Interviewer: How does a nanobody grip a surface where charged side chains, costly to strip of water, lie beside leucines and a strand's backbone? That is the problem at this site on a restriction endonuclease from Gammaproteobacteria.

The target is: MSDFDPNIDPVDYEHYCAKVLRGHGWDVRTTQATGDHGVDVIASKNGRKGAIQCKRYSSPVGNKAVQEVCAGMRYIGGSFCAVVSNADYTRSAKQLAQSLGVLLLHHDELRLLEEKILN

The starting nanobody is: QVQLVESGGGLVQAGGSLRLSCAASRRLSVFSAMAWFRQAPGKEREFVAKIRTYNDDTTYGDSVKGRFTISRDKGKNTVYLQMDSLKPEDTAVYYCAADRDAISLYEEEDYDYWGQGTQVTVSS

In silico complex, binder last:
């Protein structure tokens, strides 16, 4: 939390999220193919692999991010998916994420990712 | 199953204090936020206070700011509402609420989990 720069540009935001996850025991790979499959970060731990989309926005995150990361999870053969953002999410994004089983997180919740998957 | 159980309500004189508790059946870290709402007879449910579980950021409704404090117990699955300088206008059923998602959390529709409420009555 204290390491986060609120003026971080979007590319550095992905690396920040990856760094936090690595610090909590995740095997993490950032991807070159942004936008095609909706996966910015692929994270693995204890036999679980997931797709993560990192959104550094000034306004609430909408349905598109949820749809994209869900599709990305299926593309990589993962067992979970999440959107991570500095911003809030719209109510419709929450509803869609609940229907599709997508986690919606603030980047300060990344340290709790494993617990959130299991609960 | 998520269950939230409020306690600590009762009758108190104006100017007095009361502390409400909300016990959750899950670790608080499962939720992104926990909150208190209240509903007076014939009125809509009103946002009182929230706490973000991952950084302890707190937010208060204008009518209670400076008088009420939301907090949580780091060793228990419990959230508190300390209510000081109580007024008759604070008379209401107080509800504990929780949500798993990082969304705007000022409206009752933003919260998926609710307790059954505890009555607070402030007499003059």

Designer: At the outset, CDR3 carboxylates pair with target Arg91 and Lys94, CDR2 lies against target His106, and CDR1 reaches target Glu115 and Lys116. Numbering is sequential along each chain. All structures and outcomes here are computed, with no experiment behind them.

Interviewer: The first trial is Arg27Asn/Asp99Leu. Arg27 in CDR1 grazes target Glu115, and Asp99 in CDR3 salt-bridges target Lys94. How would you describe the impact on binding?

Designer: Positive, by prediction, so this becomes the working design. Asn27 has no steady partner and Leu99 only brushes Lys94, but binder Asp101 picks up that bridge, and binder Ala102 gains a backbone hydrogen bond with target Leu104. This rearrangement may outweigh contacts lost at target Asp88 and Asn119.

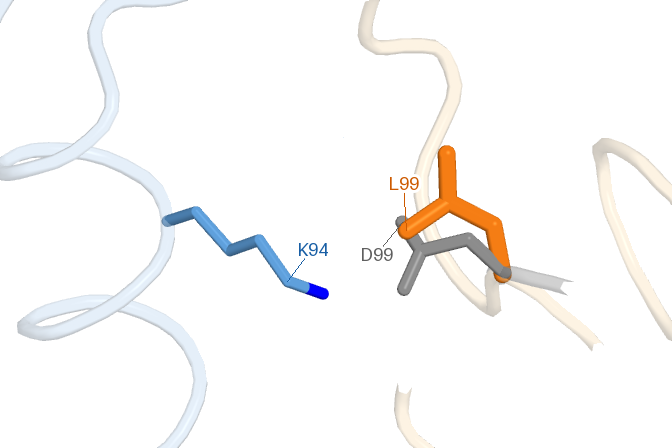
Asp99Leu is shown beside target Lys94, with the old side chain gray, the new one orange and target residues blue. These views use one predicted model apiece and draw its polar contacts as dashes; a bond that most other predictions lack is treated as absent in the text.

Interviewer: Asp101 also rests on target Leu104, and Ala102 on target Leu105 and His106. Give me a call on Asp101Phe/Ala102Phe: keep, cut, or indifferent?

Designer: Cut; predicted binding worsens. Both rings lie against the target strand, but that probably fails to repay the loss of their predecessors' salt bridge and backbone bond.

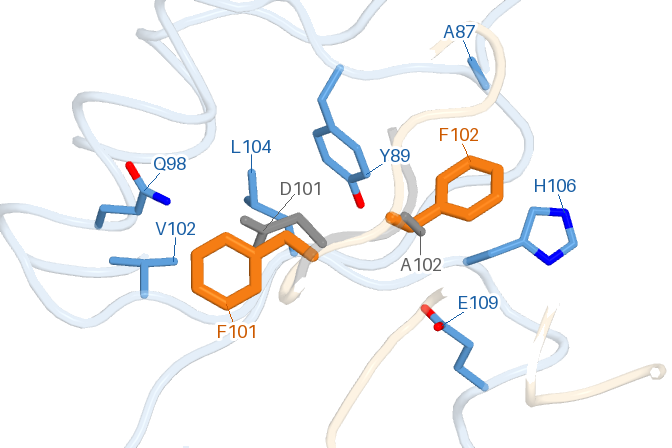
Asp101Phe/Ala102Phe is shown with target Gln98, Leu104 and His106.

Interviewer: In CDR3, Ser104 hydrogen-bonds to target Asp88, while Asp112 bridges target Lys94 and bonds to target Gln98. Would Ser104Arg/Asp112Tyr disrupt binding?

Designer: Yes, severely, in the prediction, and no reliable pose emerges. Removing an acid and adding a base near a lysine plausibly spoils the charge match.

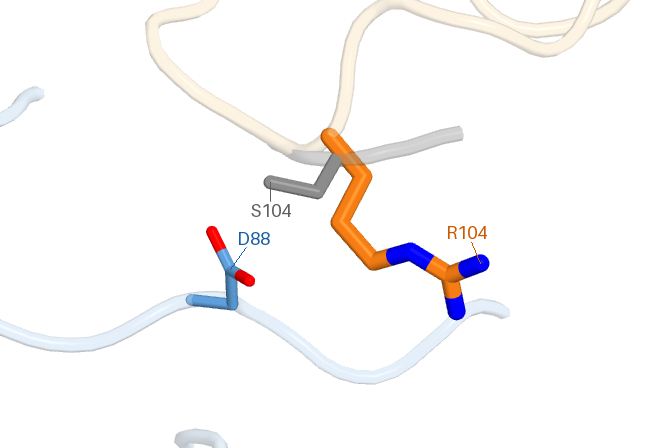
Ser104Arg is shown beside target Asp88.

Interviewer: What is the impact of Arg26Lys/Ala102Ile? Arg26 in CDR1 skims target Asn119, and Ala102 holds the target strand.

Designer: Strongly negative, most likely; the nanobody's placement becomes uncertain. A branched side chain may crowd the backbone pairing, though neither change is tested alone.

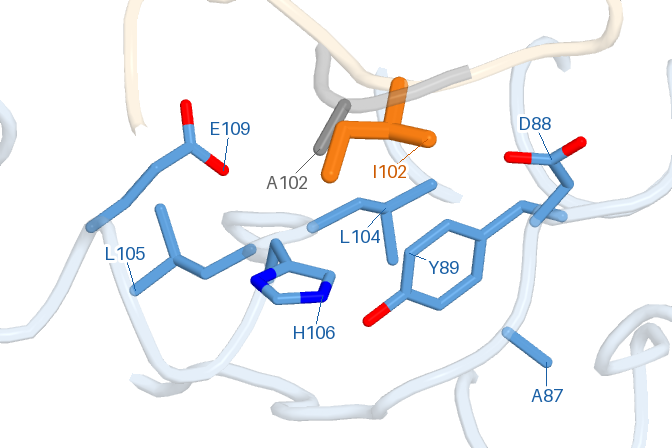
Ala102Ile is shown with target Tyr89, Leu104, Leu105 and His106.

Interviewer: Tyr54 in CDR2 lies against target His106, Asp108 and Glu109, with a backbone bond to target Arg111. Asp101 bridges target Lys94. Keep or cut Tyr54Thr/Asp101Phe?

Designer: Cut; modelled binding is far worse, without a trustworthy pose. Losing both a broad ring and a charge pair may be too costly.

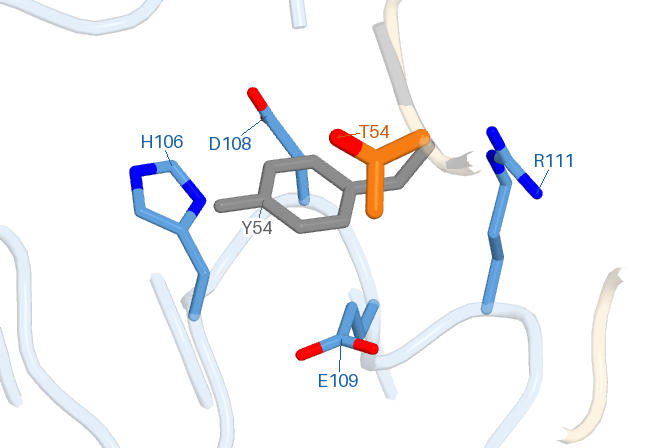
Tyr54Thr is laid onto the earlier design's pose, beside target His106, Asp108, Glu109 and Arg111.

Interviewer: Val30 in CDR1 bonds through its backbone to target Lys116, and Leu99 brushes target Lys94. Would Val30Ile/Leu99Ile disrupt binding?

Designer: Yes, a large loss is predicted. Yet both contacts survive, and Ile30 adds packing against target Glu115. The contacts don't explain this result.

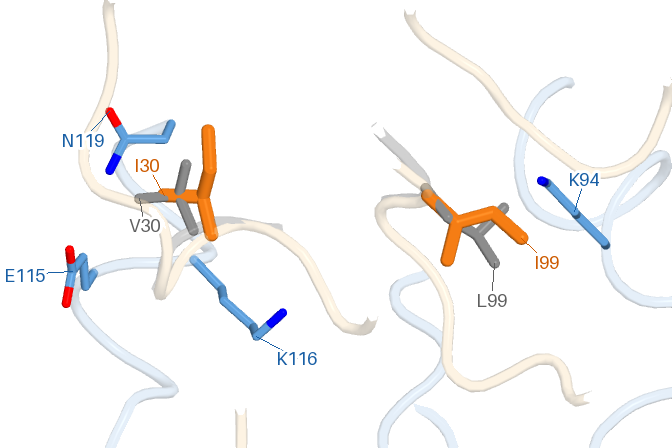
Val30Ile/Leu99Ile is shown with target Lys94, Glu115, Lys116 and Asn119.

Interviewer: Tyr54Lys/Arg100Leu replaces the ring against target His106 and a CDR3 arginine that grazes target Val102, Leu103 and Lys116. What is the impact?

Designer: Very negative, most likely, with no dependable pose. Lysine might seem suited to the nearby acids, but this patch may need a flat ring more than a charge. The arginine's loss could also matter.

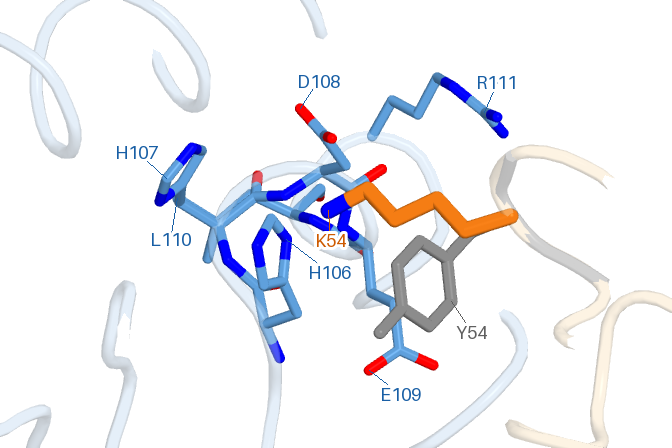
Tyr54Lys is laid onto the earlier design's pose, near target His106, Asp108 and Glu109.

Interviewer: Asn27 has no steady partner, while Ile103 in CDR3 rests on target Tyr89 and Lys94. Your call on Asn27Arg/Ile103Pro?

Designer: Cut; predicted binding falls sharply, and the pose is unresolved. Proline restricts the backbone and removes its amide hydrogen, which could distort the loop.

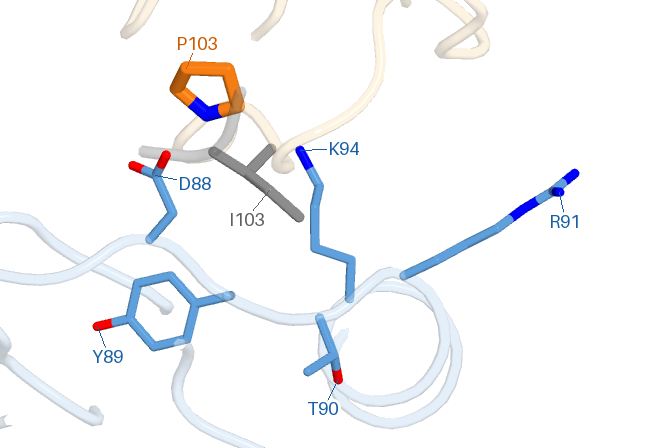
Ile103Pro is shown with target Tyr89, Arg91 and Lys94.

Interviewer: Ser29 in CDR1 touches target Leu112 and hydrogen-bonds to target Glu115; Val30 has its backbone bond to target Lys116. Would Ser29Thr/Val30Ile disrupt binding?

Designer: No, it enhances predicted binding, and both changes enter the working design. Thr29 stays on Leu112 but loses its hydrogen bond. Ile30 keeps its own and adds packing against target Glu115 and Asn119, a plausible source of the gain. That casts suspicion on Leu99Ile in the earlier pair.

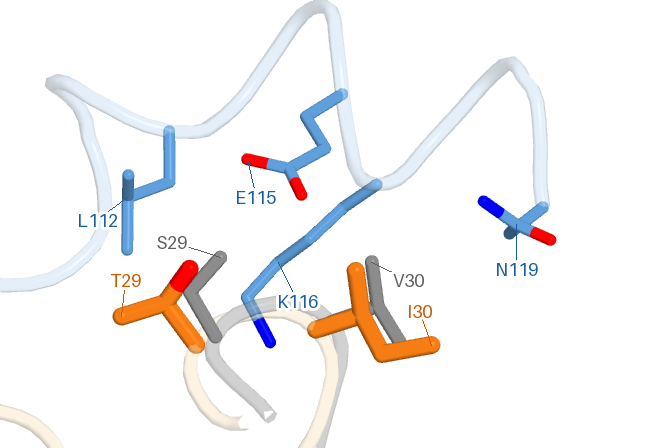
Ser29Thr/Val30Ile is shown with target Leu112, Glu115, Lys116 and Asn119.

Interviewer: Asp101 still bridges target Lys94, and Ala102 still pairs with target Leu104. How would you describe the impact of Asp101Phe/Ala102Thr?

Designer: Heavily negative, by prediction, with no credible placement. The charge pair cannot form, and threonine's branching may disturb the strand contact.

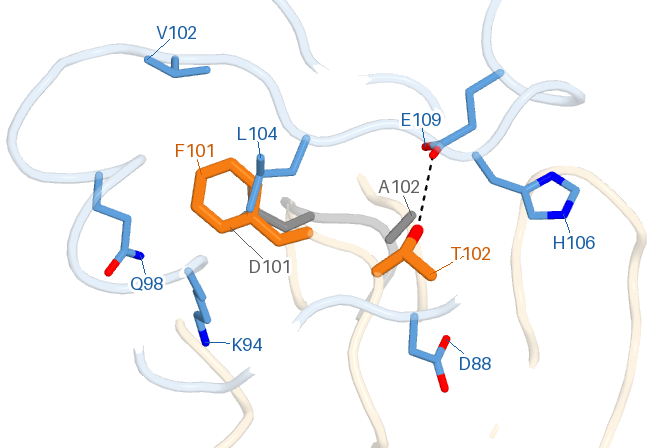
Asp101Phe/Ala102Thr is shown with target Lys94, Leu104 and His106.

Interviewer: Asn27 now skims target Glu115, with Ala102 on the strand as before. Keep, cut, or indifferent on Asn27Arg/Ala102Thr?

Designer: Cut; computed binding is much worse, and the pose is again uncertain. Binder Asp101 is intact here, which points toward the threonine without isolating it.

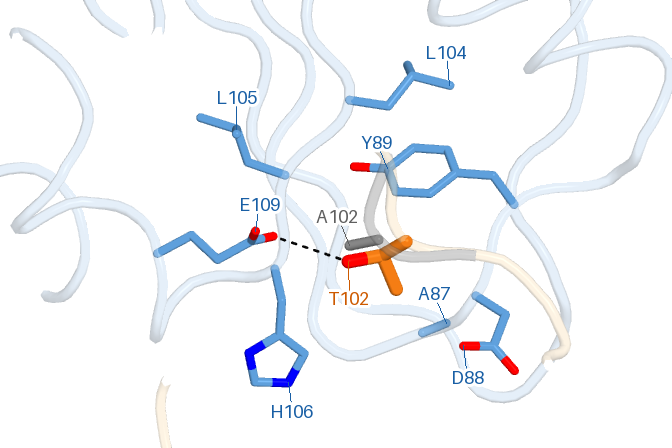
Ala102Thr is shown with target Tyr89, Leu104, Leu105 and His106.

Interviewer: Would Arg100Lys/Ala102Thr disrupt binding? Arg100 only brushes target Lys116, while Ala102 bonds to target Leu104.

Designer: Yes, badly, the prediction says. Thr102 bonds instead to target Tyr89's backbone and to target Glu109, and binder Asp101 leaves Leu104. This resembles the starting arrangement, suggesting that threonine displaces the loop from the strand.

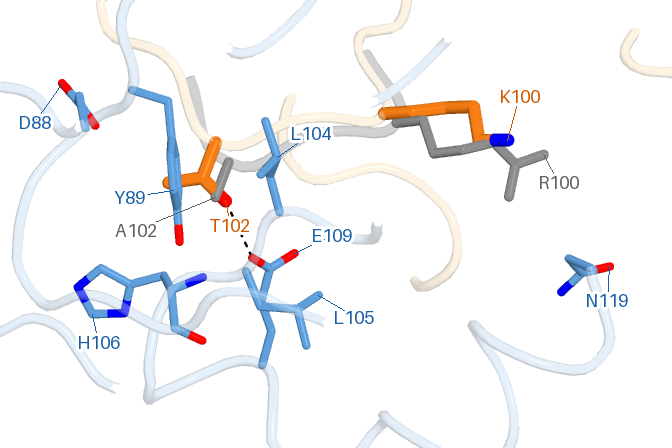
Arg100Lys/Ala102Thr is shown with target Tyr89, Leu104, Glu109 and Asn119.

Interviewer: Tyr54 covers target His106, Asp108 and Glu109, and the binder's own Leu105, in CDR3, leans on target Arg91 and Lys94. What is the impact of Tyr54Ser/Leu105Gln?

Designer: Sharply negative, most likely, with no convincing pose. Lost aromatic packing would fit all three Tyr54 replacements, though each comes with a second change.

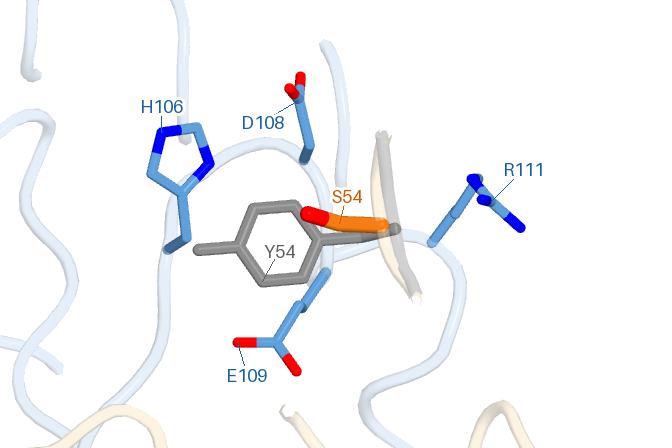
Tyr54Ser is laid onto the earlier design's pose, beside target His106, Asp108, Glu109 and Arg111.

Interviewer: Ser32 in CDR1 hydrogen-bonds to target Glu109, and Asp112 holds target Lys94 and Gln98. Your call on Ser32Lys/Asp112Asn?

Designer: Cut; expected binding drops steeply, and the complex is poorly defined. Asparagine cannot preserve the salt bridge, and lysine may be too long for serine's place.

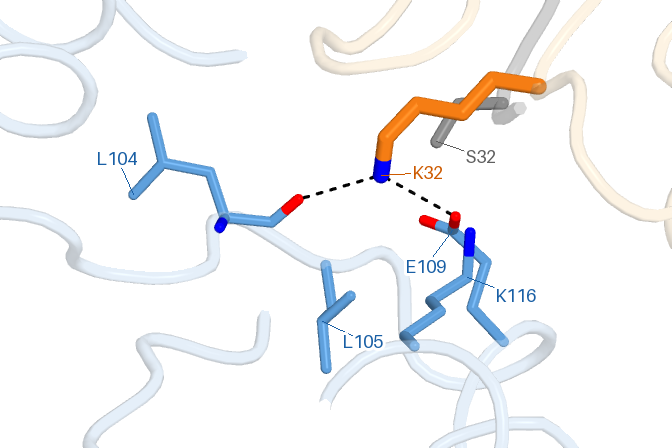
Ser32Lys is shown with target Leu105, Glu109 and Lys116.

Interviewer: Asn27 skims target Glu115, and binder Leu105 leans on target Arg91 and Lys94. Would Asn27Arg/Leu105Gly disrupt binding?

Designer: No, predicted binding improves, and both changes are kept. Arg27 merely grazes Glu115, and Gly105 has no steady partner. However, binder Ala102 gains packing against target Tyr89, and binder Glu107 against target Arg91. Binder Ile103 leaves Tyr89, and binder Ser32 loses its bond to target Glu109. Glycine's flexibility may let CDR3 settle better.

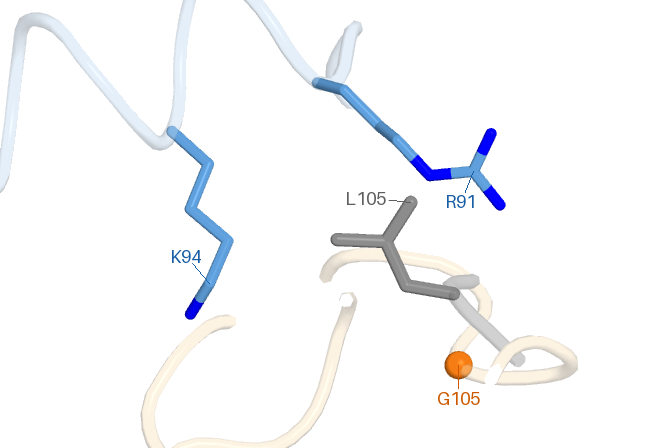
Leu105Gly is shown with target Arg91 and Lys94.

Interviewer: Which design comes out best overall?

Designer: That one, with a confidently modelled interface and predicted binding far better than the start. With Arg27 restored, its net changes are Ser29Thr/Val30Ile/Asp99Leu/Leu105Gly.

Its sequence is: QVQLVESGGGLVQAGGSLRLSCAASRRLTIFSAMAWFRQAPGKEREFVAKIRTYNDDTTYGDSVKGRFTISRDKGKNTVYLQMDSLKPEDTAVYYCAALRDAISGYEEEDYDYWGQGTQVTVSS

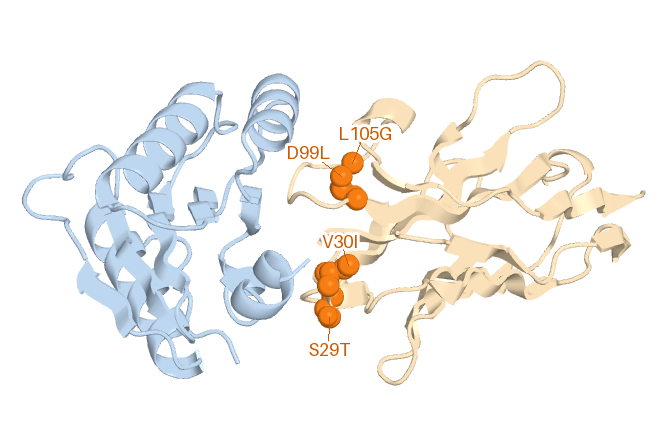
The final complex is shown with the target pale blue, the binder pale orange and side chains that differ from the start as orange spheres.

Interviewer: So what does this target want from a binder?

Designer: The predictions favor acids facing its basic helix: binder Asp101 and Asp112 at target Lys94, and binder Asp110 at target Arg91. They favor a small Ala102 pairing with target Leu104's backbone, followed by a hydrophobic Ile103, a small polar Ser104 at target Asp88, and a flexible Gly105. Outside CDR3, they favor an aromatic Tyr54 against target His106, with Thr29 and Ile30 packing around target Leu112 and Glu115.

They disfavor designs with bulky or branched residues at binder position 102, isoleucine at 99 or proline at 103, and those lacking the Tyr54 ring or the charge at 101 or 112. Since every trial pairs two changes, each single-position preference remains an inference.